Mutations in a minibinder designed against a RelE/ParE family toxin

The target was a type II toxin-antitoxin system RelE/ParE family toxin from Bacteroidota.

Target sequence: MKVSFERIFEKDAKKLPTEIQQKLKNLISTVQWADSLSKINASKMEAAKNAYRIRIGHYRVGFYLIKDEIIFSRVLNRKEMYRYFPKK

Starting binder sequence: ERLSEIGERLERELAGSGMTFREVAAILFRRLRKAARSPRSRRKVREAERFWRRFVRRFPEEANAPHEEPDKDRGDNPLALVILLLALLEDDQ

Predicted structure:
């Protein structure tokens, strides 16, 4: 699938612990080579039609799926993810 | 000097030059190999090169597309992903 990211996702990711950064790197690679979300353990969020999240330890990765493009938006702990993602 | 910062600077310097992503990547990895002095940083460059080689094999048309100005709000091209992957794990240096 086509993968892109918002620059704020990059800022979020740089603050993560090393072990979570490694898992995020693996997730990005998995998504890049995947043909569909069915191979990825993502939960759709009811707050928006195109918003999804993936659990990595105590963190959540929020992304949008638009026309076969995945746009990574945020990576935050569970509480902050619920508060700040998806965008209003 | 961080490896991801070298990549960001080079991508901006070569944007709009008429080069393809593949040509820009060749210059980028030459610079990164020269800058990577520690075993850890050399491993990161090798991992990024493996990702890039797999990308070229899998999506050759996108790799041969013209390199254009990077979007400042989104990383939406394969070099932006390479630079992001370099930025991850830099806190171990």

All structures and binding effects described here, however plausible, were computed rather than measured.

1. R22A was expected to make binding much weaker than that of the parent, the best design so far. Binder R22, in helix 2, had no persistent contact with the target, yet the alanine variant could not be reliably placed in a complex. The contacts did not explain this, although the arginine may have supported the binder's own fold. R22 was retained.

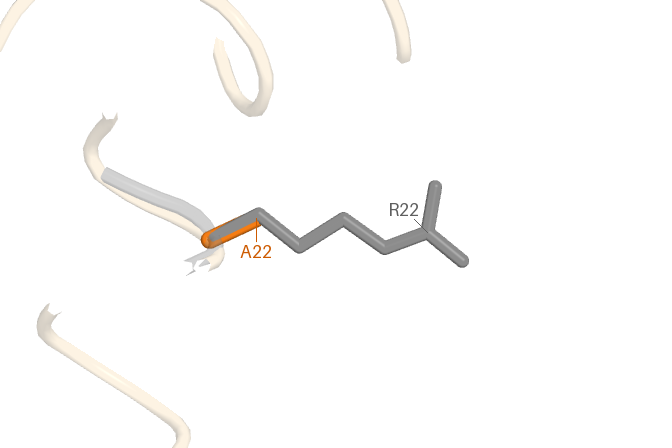
R22A, overlaid on the parent's pose with no target residue near enough to show; close-ups have the old side chain in gray, the new in orange and target residues in blue. These views use one predicted model apiece and draw its polar contacts as dashes; the discussion ignores those that don't recur across predictions.

2. L85E, compared with the parent, was predicted to be far worse. Binder L85, in helix 5, lay against target K25, whereas the glutamate variant had no well-defined binding mode. Lysine has a hydrocarbon stem as well as a charged tip, and nonpolar contact probably mattered more here than an opposite charge. The mutation was discarded.

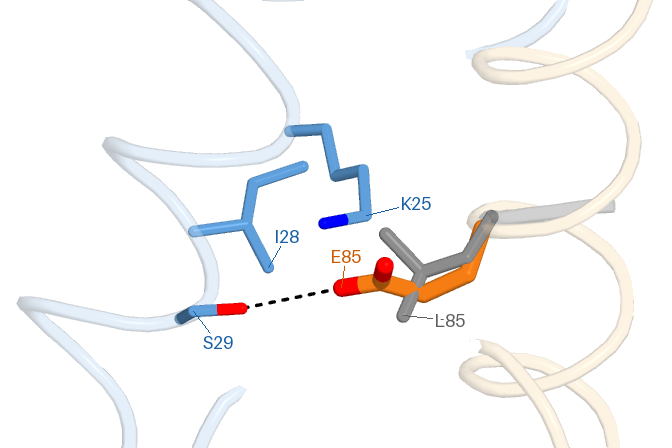
L85E with target K25, I28 and S29.

3. When E8R was modeled, the complex was stabilized. Binder E8, in helix 1, had been close to the like charge of target E10, and arginine replaced this repulsion with a salt bridge, the likely source of the gain. Among other shifts, binder F51 left target W33 and met S29, while binder F55 and F59 reached target Q32 and K2, respectively. This variant became the parent.

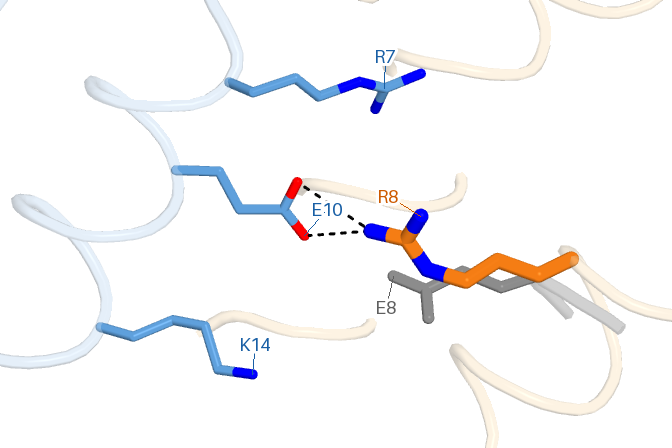
E8R with target R7, E10 and K14.

4. After A80G, the predicted affinity was much lower. Binder A80, in helix 5, rested on target F5, which glycine hardly reached. Removing the methyl group probably left a gap beside the aromatic ring, and glycine's flexibility may also have loosened the helix. Alanine was kept.

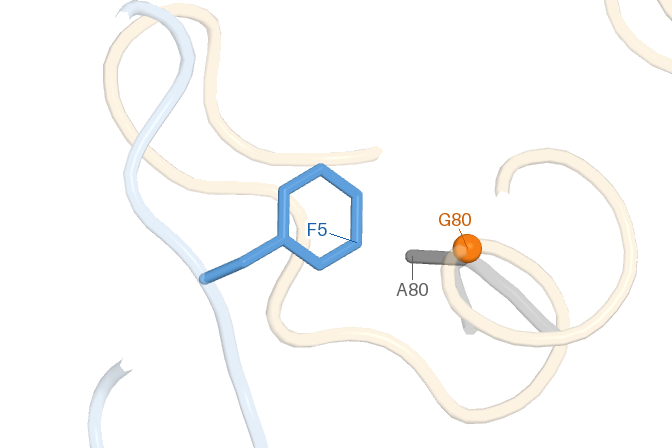
A80G with target F5.

5. For the L81Y variant, binding was expected to be far weaker than the parent's. Binder L81, also in helix 5, fitted against target V3 and F5, but with tyrosine the complex could not be modeled with confidence. A rigid ring bearing a hydroxyl was presumably too large or too polar for this hydrophobic patch. The parent was unchanged.

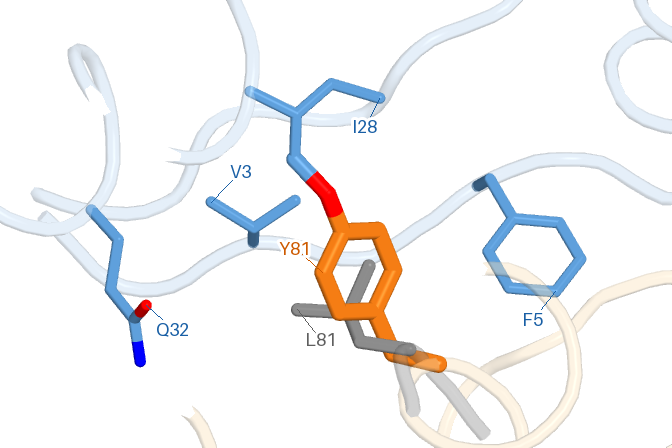
L81Y with target V3, F5, I28 and Q32.

6. Following L89F, the binder was predicted to bind about as tightly as the parent. Binder L89, in the loop after helix 5, touched target T18, Q21, Q22 and K25, and its backbone hydrogen-bonded to Q21. Phenylalanine preserved all but the K25 contact, while others shifted elsewhere. Extra hydrophobic bulk apparently offered little on this polar surface, and the mutation was not adopted.

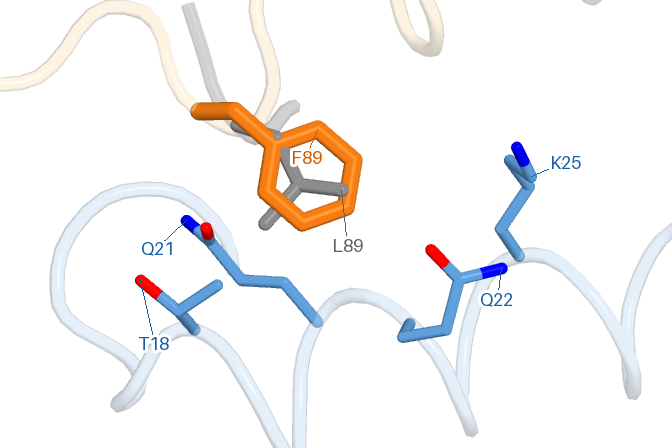
L89F with target T18, Q21, Q22 and K25.

7. K72P was expected to make binding neither stronger nor weaker. Binder K72, a loop residue, hydrogen-bonded to target R7 through its backbone, and proline did the same. Since proline retains a backbone carbonyl, the bond probably survived without any need for the lysine side chain. The parent was retained.

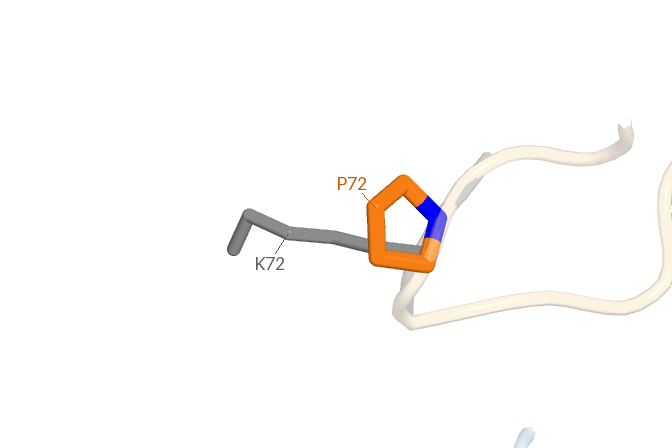
K72P, with no target residue near enough to show.

8. R8N, set against the parent, was computed to be far worse. The salt bridge from binder R8 to target E10 was removed, and no dependable arrangement of the complex emerged. Short, neutral asparagine presumably lacked the necessary reach and charge. Charge alone did not explain the severity, however, since even the original glutamate had allowed a defined complex. R8 was kept.

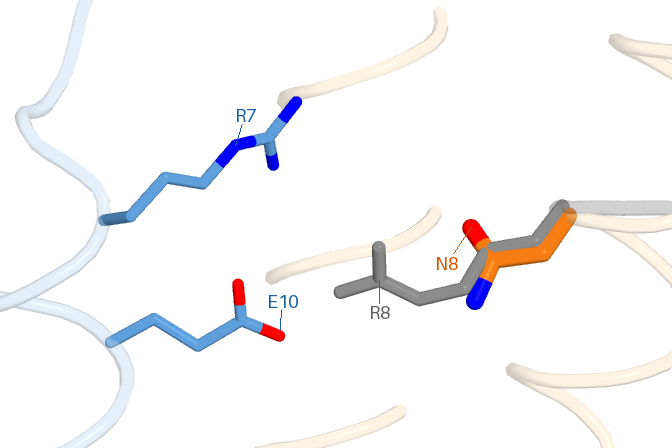
R8N, overlaid on the parent's pose, with target R7 and E10.

9. When L89N was modeled, the complex became more stable. Asparagine kept the leucine's contacts with target T18 and Q21 and its backbone bond to Q21, but gave up Q22 and K25. Neighboring binder L88 gained a backbone hydrogen bond to target K25. A compact amide may have suited these polar surroundings and let the loop settle more favorably. L89N was carried forward with E8R.

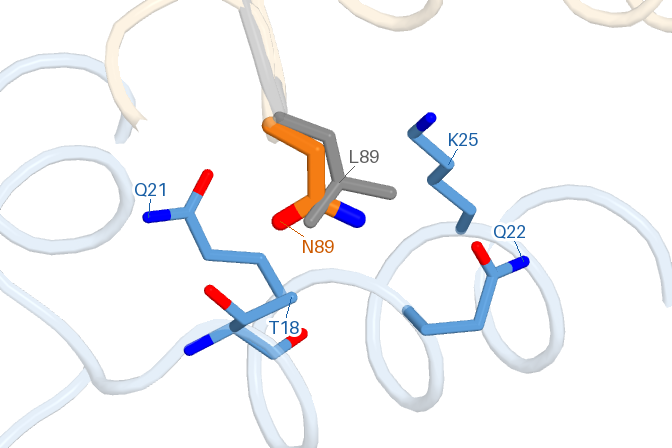
L89N with target T18, Q21, Q22 and K25.

10. After F59H, the predicted affinity was about the same. Binder F59, in the loop after helix 3, lay against target M1 and K2. Histidine still touched M1 and hydrogen-bonded to the target backbone at M1 and Q32, but lost K2, while binder R74 lost its bond to target S4. The gains and losses seemed to balance, and F59 remained.

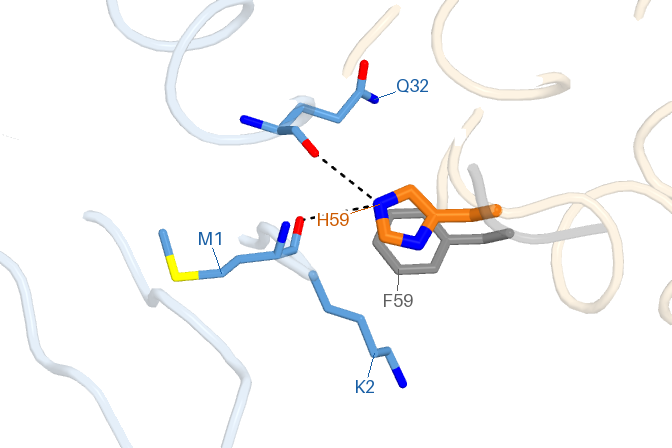
F59H with target M1, K2 and Q32.

11. For the N89G variant, weaker binding than the parent's was expected. Glycine preserved the backbone bond to target Q21 but lost the asparagine's packing against T18 and Q21, and the bond from binder L88 to target K25 disappeared. The loop therefore seemed to benefit from a side chain here, both to make contact and to limit flexibility. Asparagine was retained.

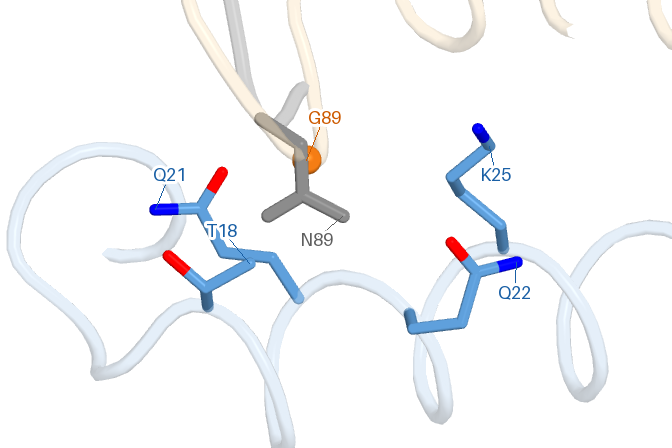
N89G with target T18, Q21, Q22 and K25.

12. Following L85W, the binder was predicted to hold the target less tightly. In the parent, binder L85 contacted target K25 and I28. Tryptophan kept K25 but touched S29 instead of I28, and binder L88 lost its backbone bond to K25. Together with L85E, this suggested that the site preferred a nonpolar side chain of moderate size. The mutation was discarded.

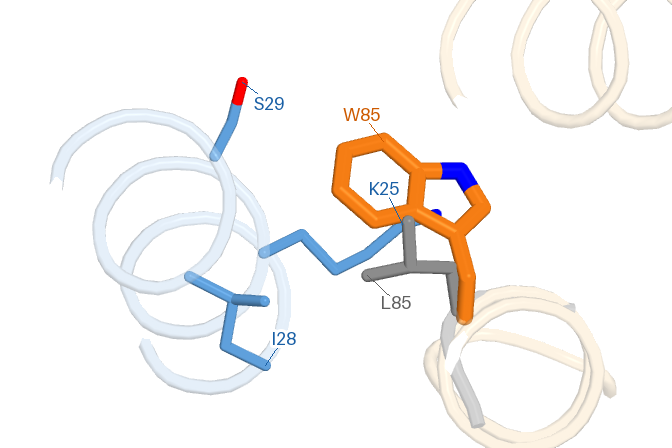
L85W with target K25, I28 and S29.

13. E47D was expected to leave binding essentially unchanged. Binder E47, in helix 3, had formed a salt bridge with target K25 in the starting design but only grazed it in the parent. The shorter aspartate made no lasting contact, so there was probably little to lose. Binder L85 gained a backbone hydrogen bond to K25 without evident net benefit, and the parent stood.

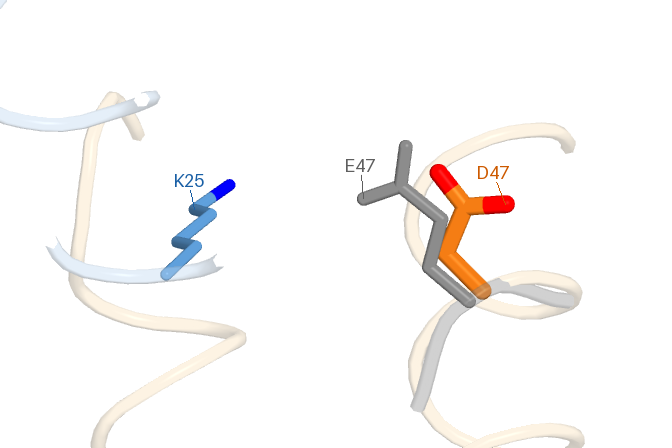
E47D with target K25.

14. G75F was predicted to be worse than the parent. Binder G75, in the loop before helix 5, formed a backbone-to-backbone hydrogen bond with target F5. Phenylalanine kept it and added packing against target F5 and R7. However, binder D71 lost its backbone bond to R7, and binder R74 lost both its bond to target S4 and its salt bridge with target E69. Accommodating the ring probably distorted the loop, and glycine was kept.

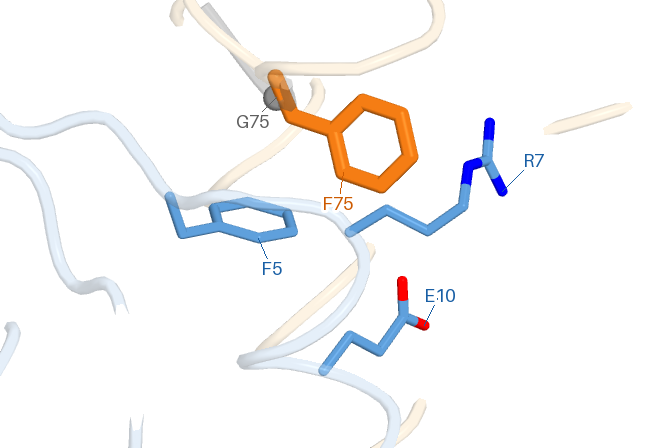
G75F with target F5, R7 and E10.

15. When R58W was modeled, the complex was destabilized. Binder R58, in helix 3, leaned on target W33 and hydrogen-bonded to the backbone of W33 and A34. Tryptophan retained only the packing. Binder F51 moved from target I28 to W33, and binder F59 and E62 lost packing against target M1 and K2, respectively. The bulky ring may have disturbed its neighbors, and it was not adopted.

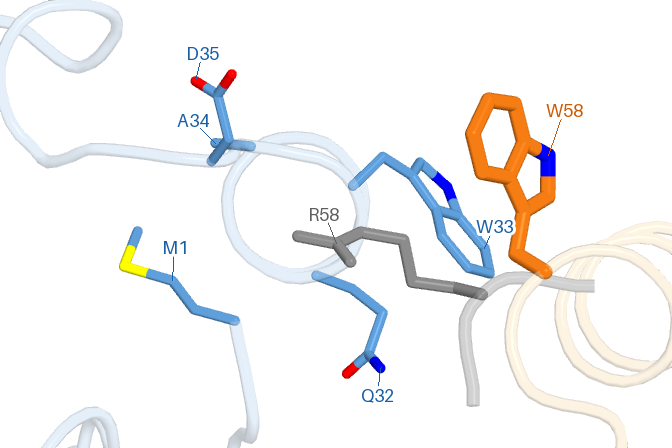
R58W with target M1, Q32, W33, A34 and D35.

16. After E62W, the computed affinity was comparable to the parent's. Binder E62, in helix 4, both lay against target K2 and formed a salt bridge with it. Tryptophan kept only the packing, while binder E47 gained a hydrogen bond to target Q22. The salt bridge thus appeared dispensable or replaceable. The parent was unchanged.

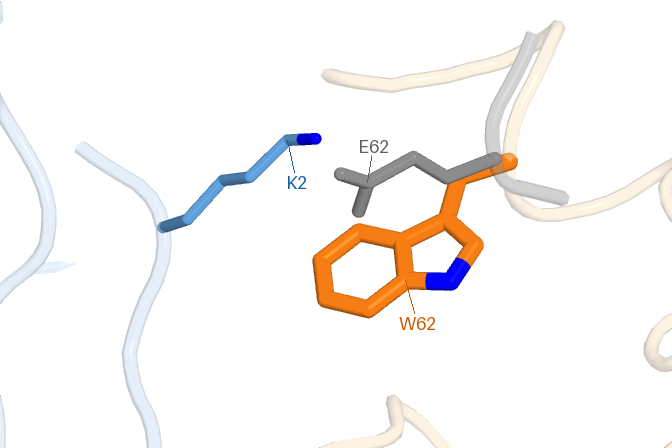
E62W with target K2.

17. For the R58E variant, binding was expected to be stronger than the parent's. Like tryptophan, glutamate stayed against target W33 and lost the arginine's bonds to the target backbone, so that loss alone could not account for trial 15. Binder F51 again moved from target I28 to W33, and binder F59 left target M1 and K2. Binder L81 gained contact with I28, and binder L85 a backbone bond to target K25. A smaller side chain may have allowed better seating, although the contacts did not establish the cause. R58E was kept.

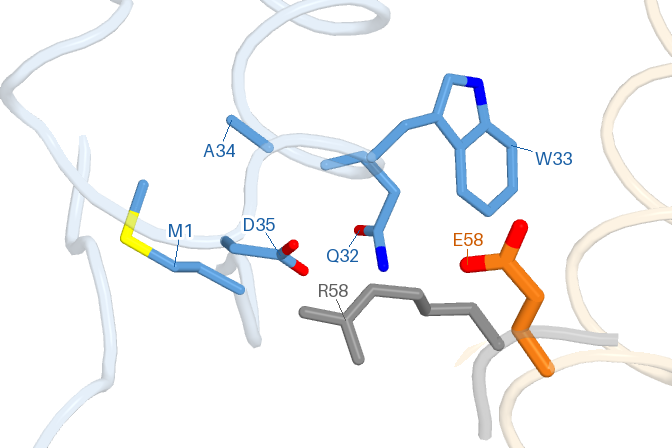
R58E with target M1, Q32, W33, A34 and D35.

The best design overall combined E8R, L89N and R58E, and was predicted to bind far better than the starting design, with a confidently modeled interface.

Final binder sequence: ERLSEIGRRLERELAGSGMTFREVAAILFRRLRKAARSPRSRRKVREAERFWRRFVREFPEEANAPHEEPDKDRGDNPLALVILLLALNEDDQ

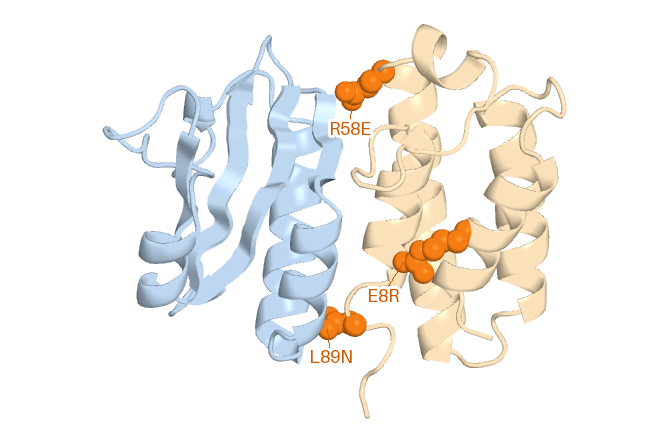
The final complex, with the target in pale blue, the binder in pale orange and side chains that differ from the start as orange spheres.

The predictions favored a closely fitted nonpolar core on binder helix 5: alanine at 80 against target F5, leucine at 81 against V3, F5 and I28, and leucine at 85 against K25 and I28. Binder L84 and L88 extended this surface but were not varied. The binder loop from 71 to 75 held target F5 and R7 through backbone hydrogen bonds, with glycine preferred at 75, and binder R74 paired with target E69. Binder F51, R54 and E58 covered target W33.

Around this core, the predictions favored a long, positive side chain at binder 8 facing target E10, glutamate at binder 58, and a small polar residue at binder 89, where asparagine finally hydrogen-bonded to target T18, Q21 and Q22. Binder positions 47, 59, 62 and 72 tolerated the substitutions tried. The changes to avoid were large aromatic rings at binder 58, 75, 81 and 85, an acidic residue at 85, glutamate or asparagine at 8, glycine at 80 or 89, and alanine in place of R22, despite its distance from the target.